Editing an antibody against a Chloroflexota ABM domain protein

One proline stands out on this target: it sits in a loop just past a helix, and the starting antibody gathers a cluster of tyrosines around it. The target is an ABM domain-containing protein from Chloroflexota, possibly a single domain of it, and the binder is an antibody Fv. Every structure here is a computed model, so every effect on binding is a prediction.

Target sequence: MAIRLIVHLQALPGKQEEMVDAYRKRVKEVRSEPGCIDFRAFQDIENPDQIVLIEGWESQESLTVHGSVPKDPSATDPQSLRTAVGHERYEYE

Starting heavy (HC) and light (LC) variable domains: VH: QVQLQESGPGLVKPSETLSLTCTVSGGSINFQFWSWIRQPPGKGLEWIGYILFTEKTYYNPSLKSRVTISVDTAKNQFSLNLNSVTAADTAVYYCARHDFFKIDFYNYTAELGVWGQGTPVTVSS VL: DIVMTQSPLSLPVTPGEPASMSCRSSQSLRRSDRNNYLDWYLQKPGQSPQLLIYLASKRFSGVSDRFSGSGSGTNFTLKISRVEAEDVGVYYCMQNFGYEYTFGPGTKVDIK

Predicted structure:
Amino acid sequence: MAIRLIVHLQALPGKQEEMVDAYRKRVKEVRSEPGCIDFRAFQDIENPDQIVLIEGWESQESLTVHGSVPKDPSATDPQSLRTAVGHERYEYE
Amino acid sequence: QVQLQESGPGLVKPSETLSLTCTVSGGSINFQFWSWIRQPPGKGLEWIGYILFTEKTYYNPSLKSRVTISVDTAKNQFSLNLNSVTAADTAVYYCARHDFFKIDFYNYTAELGVWGQGTPVTVSS
Amino acid sequence: DIVMTQSPLSLPVTPGEPASMSCRSSQSLRRSDRNNYLDWYLQKPGQSPQLLIYLASKRFSGVSDRFSGSGSGTNFTLKISRVEAEDVGVYYCMQNFGYEYTFGPGTKVDIK
């Protein structure tokens, strides 16, 4: 059962450019993870403080491992750049 | 139930390499994280390192220069190599599986939920 | 490096009575998700360690509700509401805040 995620992110005030730069690097890292079908970030044309992530995962196991990968304690906390303002999940064959 | 069993020589000479294998049964090595932990006689637990099934590794900094952890997915095993051992490396060695627990819709924490029974290793001439 | 300490190192107990032990970290184990990345493990005599508590206060599957964890930041407590003979052993806290794990030195619980 493959999984499609659509995640809506909002940059914190003054953090748009830093958020975009962080995701340029992150999408490359995530695409190399096992079971990642697709991981892309899209900036809203009309409101550039907003990013939508579109993710494809082969299974719940691959998505669970992705969410379990250790966090670098010295890296910028994603919540210092943006908030998640919505998400959509559905499963498909 | 998933079970872990450590195996390897119980006696290793100083300056040689300690090599241990953990065999996973009742479950797959894939999509999991795997740890080695040791306990010197009469002392506390020391985390050695863990490996993701993707072969990404994280090691205790005090051991990093001498330790290698690897995975053999075909045999459903993961292994520990510790180079240049001394008497200070005498311990019971445990392998463990990380269990994942949901924090929110996206994130999990990984916890040492399943342990092997341990194998004693003595470093002596 | 995160340094973990535990007190007391030896805790004599009487069956049927409560017990309490402490764990302290050299830096906060609380992340921005407001969780505290601290575990408690029990190693009974002659056995492998077993997970009791994760995220400071959550009981692992099958663990008796006589065990409870609490605390935040740098200070954590494990309590046993009524000690039983099977609770004898060494209790270790462990931090998993970042990449690297660190165990505390342990609190040895033994019958008086």

Numbering runs sequentially along each chain, and residues without HC or LC belong to the target. Our proline is P70, met by HC Y50, HC Y58 and LC Y99. HC F31, HC F33, HC F100 and HC Y108 line the preceding helix, while HC Y106 reaches E55 on a strand. The starting design is our first running best.

1. We begin with HC F33->Y / LC R31->D, and predicted affinity is much lower. In CDR-H1, the tyrosine keeps the phenylalanine's contacts with V65 and S68, adds P70, and hydrogen-bonds to the backbone of S68 and V69. In CDR-L1, the aspartate turns a contact with K71 into a salt bridge, but lies near the like charge of D77. LC F97 also loses P73. Repulsion or an awkwardly placed hydroxyl may outweigh the new bonds, though we cannot separate the edits.

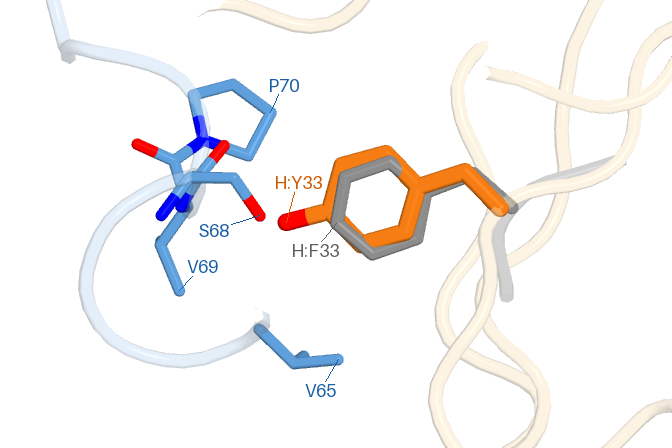
HC F33->Y beside target V65, S68, V69 and P70, with the old side chain gray, the new one orange and the target's residues blue. In every panel, a dashed line is a polar contact in that particular model; the text follows the consensus of the predictions, so the two can differ.

2. HC T54->D is predicted to be advantageous. This CDR-H2 position rests against the loop residue P34 both before and after, and nearby HC L52 now meets P70. The aspartate finds no charged partner, so its own contacts do not explain the gain; a small adjustment of CDR-H2 might. This variant becomes the running best.

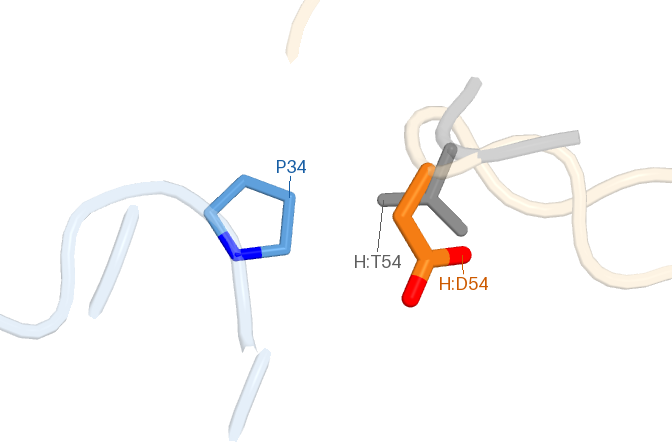
HC T54->D beside target P34.

3. With HC F33->W / HC Y108->F, the design comes out behind in the prediction. The larger tryptophan keeps S68 and V69 but trades V65 for P70. In CDR-H3, HC F108 preserves the tyrosine's contacts with T64, G67 and S68, including the backbone-to-backbone hydrogen bond with G67. The shift away from V65 is the more visible suspect, but the missing hydroxyl could also matter.

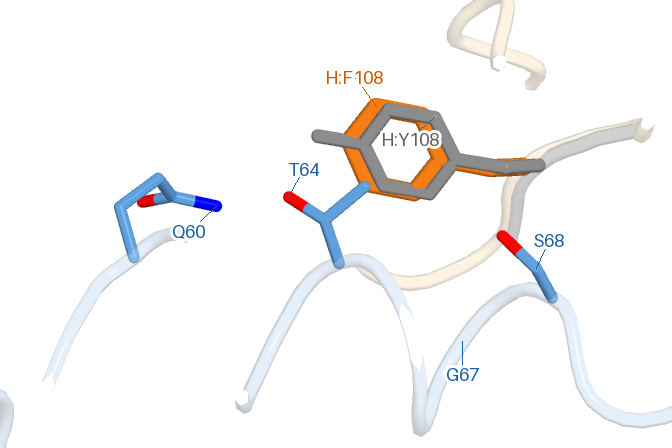
HC Y108->F with target Q60, T64, G67 and S68.

4. Next is HC A110->P / LC Y99->L, which is more likely to bind, by the model. The CDR-H3 alanine has no consistent contact, and the proline only grazes S68. In CDR-L3, leucine retains P70 and D72 while giving up the tyrosine's contact with K71. Proline may stiffen its loop, and leucine may be nonpolar surface enough for P70. The credit belongs to the pair, and both edits join the running best.

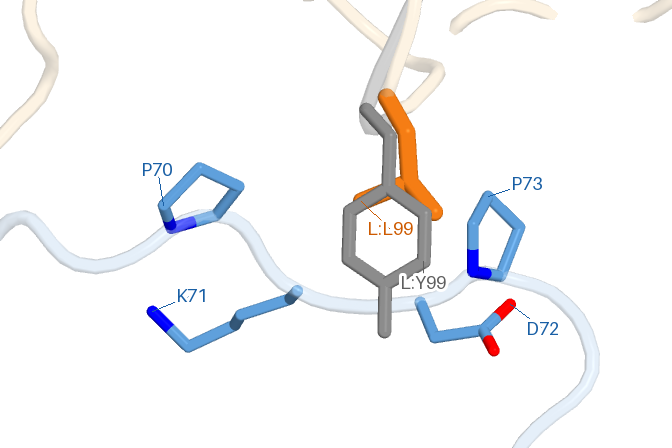
LC Y99->L with target P70, K71, D72 and P73.

5. HC Y106->H lowers predicted affinity. From CDR-H3, the tyrosine lies against L5, E55 and H66 and hydrogen-bonds to the last two. Histidine still touches both and keeps the bond to E55, but loses L5 and the bond to H66. New hydrogen bonds from HC N107 to Q79 and HC Y108 to Q60 do not rescue it. The shorter ring probably cannot span strands and helix as tyrosine does.

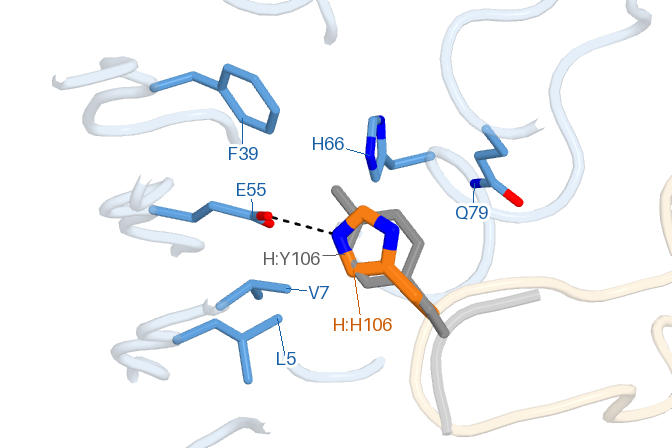
HC Y106->H among target L5, V7, F39, E55, H66 and Q79.

6. The pair HC F53->P / LC S32->D is predicted to be tolerated, with no clear change. The CDR-H2 contact moves from P34 to V65, while HC F33 exchanges V65 and V69 for P70. In CDR-L1, the serine's hydrogen bond to D77 and contact with Q79 give way to a faint touch on S80. Either these contacts matter little or the edits offset each other. We keep the running best.

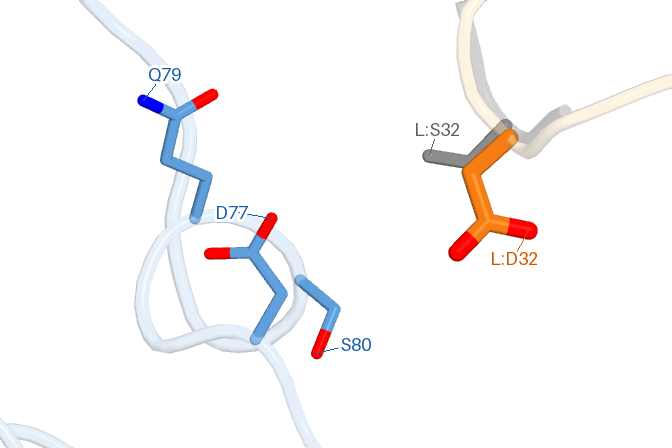
LC S32->D near target D77, Q79 and S80.

7. For HC F53->Y, predicted affinity is about the same. Either ring sits against P34, and the added hydroxyl finds no hydrogen bond on the target. This edge of the site seems indifferent to the extra polar group, and the edit is not carried forward.

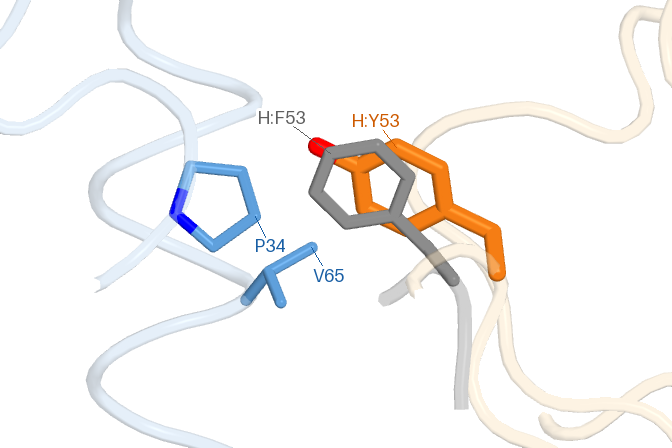
HC F53->Y with target P34 and V65.

8. HC F100->Q is predicted to be damaging. The CDR-H3 phenylalanine covers T64, V65 and S68 on the helix. Glutamine keeps T64 and hydrogen-bonds to S68, but lets go of V65. A flexible polar side chain gives up bonds to water when it is buried, so its new bond probably cannot repay the loss of a broad nonpolar face.

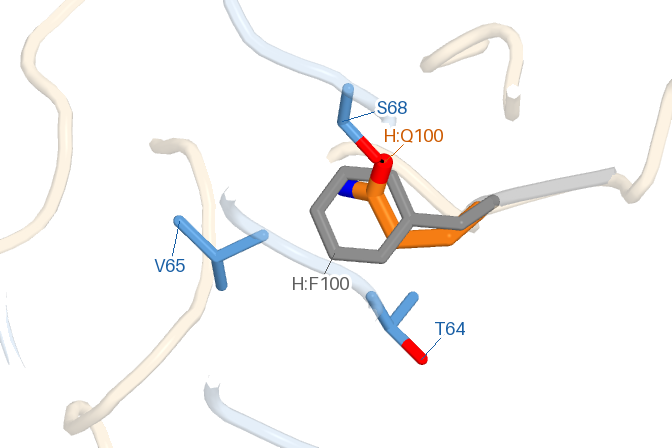
HC F100->Q against target T64, V65 and S68.

9. HC Y58->F / LC D33->E leaves the antibody less likely to bind, by the model. The CDR-H2 ring still meets P70, and the CDR-L1 acid only brushes Q79 at either length. Elsewhere, HC F31 loses P34 and HC F100 loses V65. Contacts at the edited positions do not account for the decline, and neither edit can be singled out.

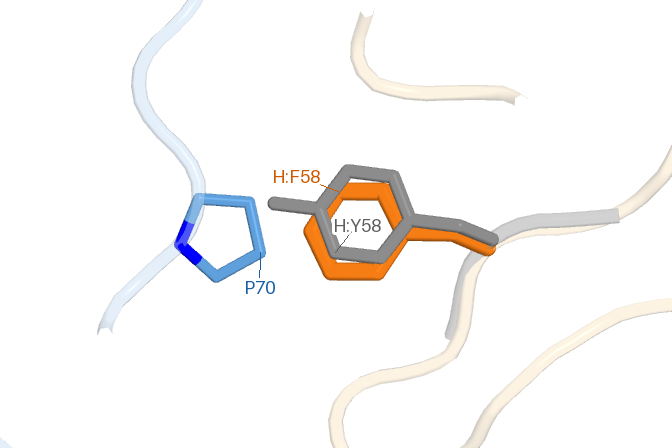
HC Y58->F beside target P70.

10. With HC F33->N / HC Y50->G, the design falls far behind in the prediction. The phenylalanine had covered V65, S68 and V69, and the CDR-H2 tyrosine had covered P70. The model cannot place this variant reliably, so we have no new contacts to read. Removing both rings plausibly strips away the support for the helix end and the loop that follows.

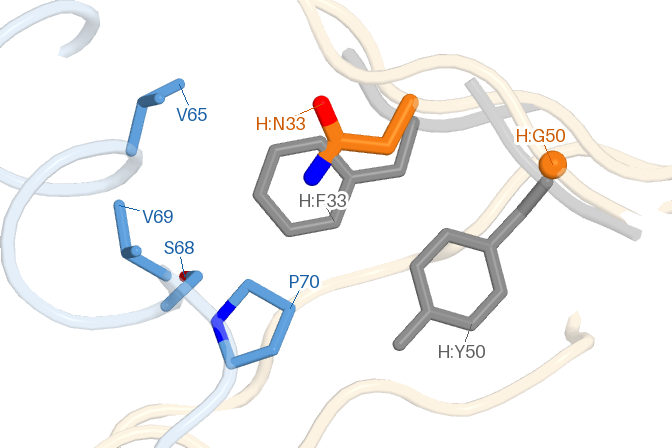
HC F33->N / HC Y50->G laid onto the earlier design's pose, with target V65, S68, V69 and P70.

11. HC Q32->W is predicted to be severely damaging. The glutamine only skims V65, and the tryptophan makes no lasting contact with the target, so the contacts do not explain so large a drop. The position lies between HC F31 and HC F33, and a bulky ring here may disturb how CDR-H1 presents them.

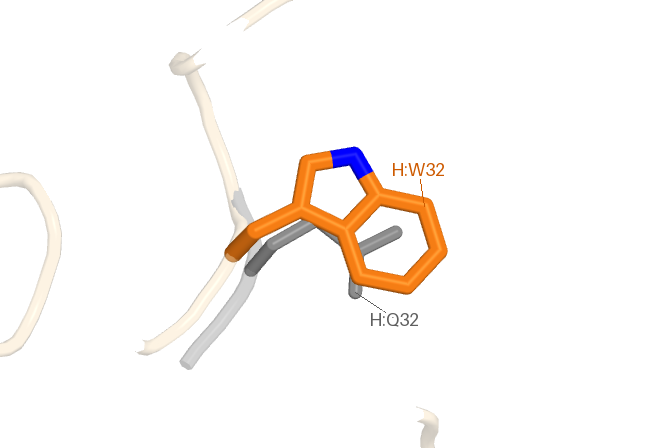
HC Q32->W, with no target residue close enough to be drawn.

12. HC F33->N on its own makes predicted affinity much lower. Asparagine hydrogen-bonds to S68 but gives up the ring's fit against V65, S68 and V69. HC F53 picks up both valines, while HC Y58 loses P70. This variant isolates the position: the edit is costly even with HC Y50 intact, probably because a small amide cannot cover this largely nonpolar patch.

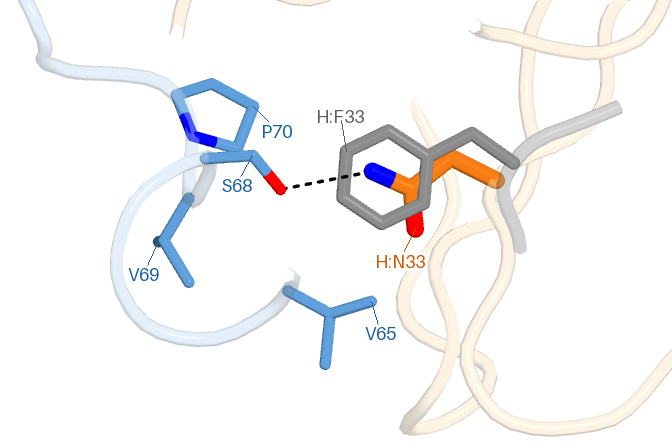
HC F33->N with target V65, S68, V69 and P70.

13. Now we take HC F33->V / LC S32->K, which is far less likely to bind, by the model. Valine holds none of the phenylalanine's contacts. Lysine replaces the serine's contacts at D77 and Q79 with one at S80, forming no salt bridge to D77. The edits are confounded, but the asparagine result points toward HC position 33, where a nonpolar side chain may also need enough reach.

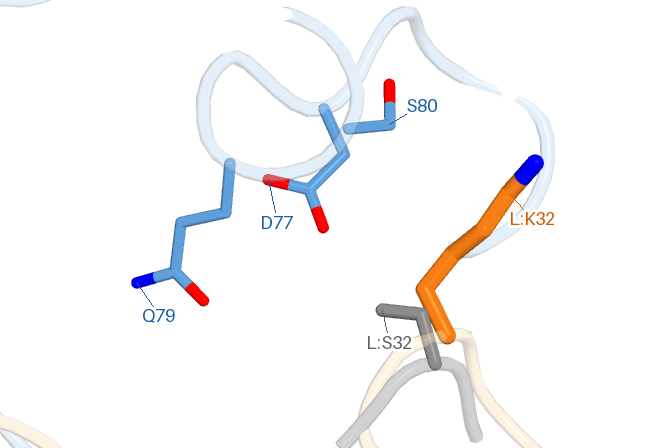
LC S32->K near target D77, Q79 and S80.

14. HC F53->N / HC E55->G comes out ahead in the prediction. The ring against P34 becomes an asparagine that lightly touches P34 and V65. HC position 55 has no regular contact with either side chain, and HC Y58 loses P70, so the contacts offer no explanation. Asparagine and glycine both suit tight turns and may relax CDR-H2; the glycine also removes a charge next to HC D54. We carry both edits into the running best.

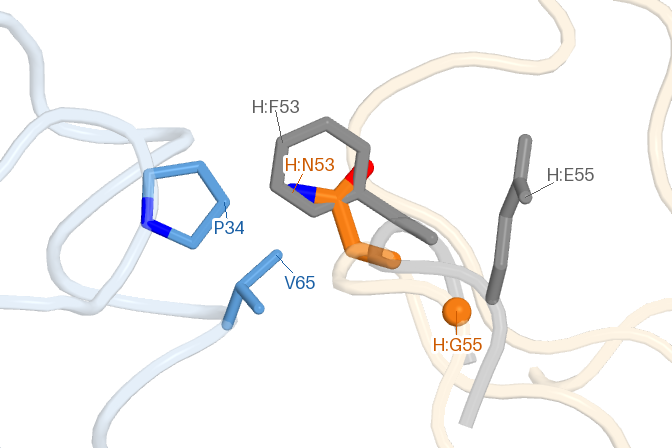
HC F53->N / HC E55->G with target P34 and V65.

15. Predicted affinity drops sharply with HC F33->T / HC N107->W. Threonine, like valine, loses hold of V65, S68 and V69. In CDR-H3, tryptophan lies against G67 and K71 but gives up the asparagine's hydrogen bond to K71. The result fits the other small replacements at HC position 33, so it tells us little about the tryptophan alone.

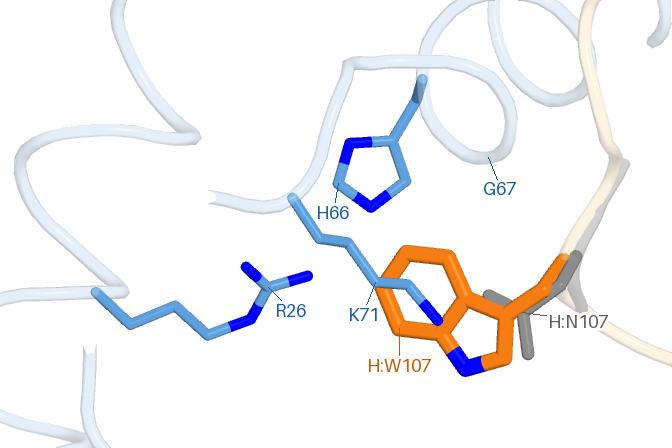
HC N107->W with target R26, H66, G67 and K71.

16. HC Y106->I is less likely to bind, by the model. Isoleucine touches L63 and H66, but loses L5, E55 and the tyrosine's hydrogen bonds. Taken with the histidine variant, this suggests that the pocket rewards a long ring with a polar tip, able to engage E55 and H66 together.

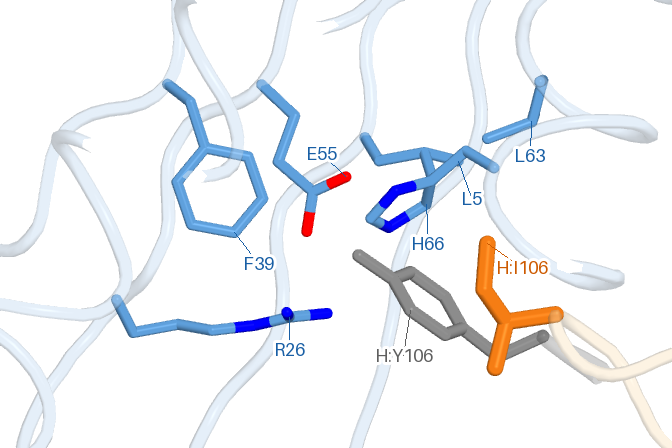
HC Y106->I among target L5, R26, F39, E55, L63 and H66.

17. With HC F105->D, predicted affinity is lower. The CDR-H3 phenylalanine rests against H87 on a strand, whereas the aspartate hardly reaches it. HC N53 gains a contact with V65, which does not make up the difference. A short, charged side chain is probably a poor substitute for a ring against the histidine.

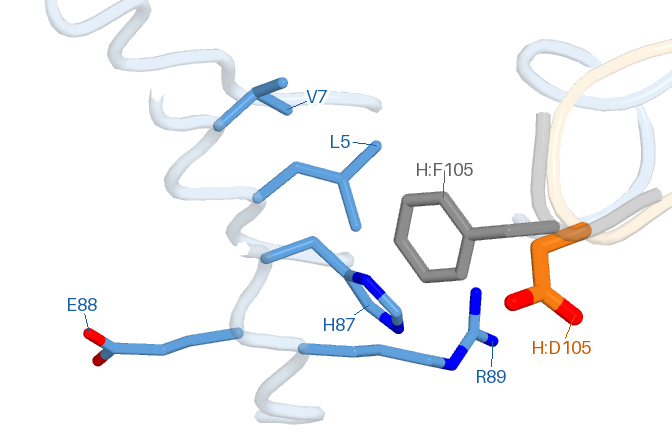
HC F105->D with target L5, V7, H87, E88 and R89.

The overall best is variant 14, carrying HC F53->N / HC T54->D / HC E55->G / HC A110->P / LC Y99->L. It comes out far ahead of the start in the prediction, and its interface is modelled with confidence.

Final sequences: VH: QVQLQESGPGLVKPSETLSLTCTVSGGSINFQFWSWIRQPPGKGLEWIGYILNDGKTYYNPSLKSRVTISVDTAKNQFSLNLNSVTAADTAVYYCARHDFFKIDFYNYTPELGVWGQGTPVTVSS VL: DIVMTQSPLSLPVTPGEPASMSCRSSQSLRRSDRNNYLDWYLQKPGQSPQLLIYLASKRFSGVSDRFSGSGSGTNFTLKISRVEAEDVGVYYCMQNFGLEYTFGPGTKVDIK

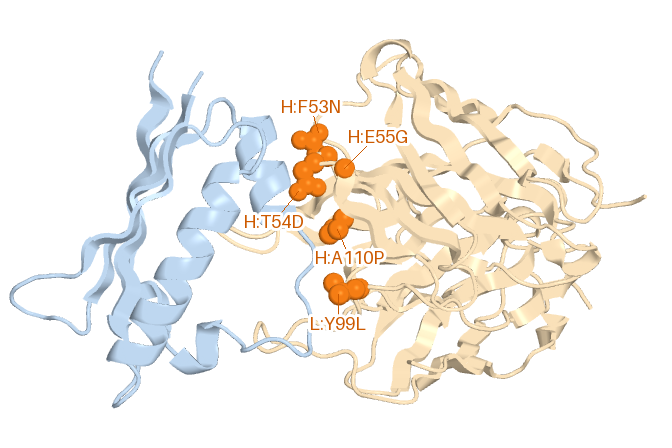
The whole final complex, with the target pale blue, the binder pale orange and the side chains that differ from the start as orange spheres.

So what does this target want from a binder? The predictions favor aromatic cover over T64, V65, S68 and V69, above all from HC F33, supported by HC F100. They favor tyrosine at HC position 106, bonding to E55 and H66, and phenylalanine at HC position 105, against H87. HC F31 and HC Y108 complete the hold on the helix, and HC Y50, HC L52 and LC L99 give P70 nonpolar partners, though none of these is tested alone.

The predicted gains come from the margins: aspartate at HC position 54, the asparagine and glycine flanking it, and HC P110 together with LC L99. The predictions argue against small side chains at HC position 33, tryptophan at HC position 32, and trading a central ring for a polar group, even when that group makes a new hydrogen bond.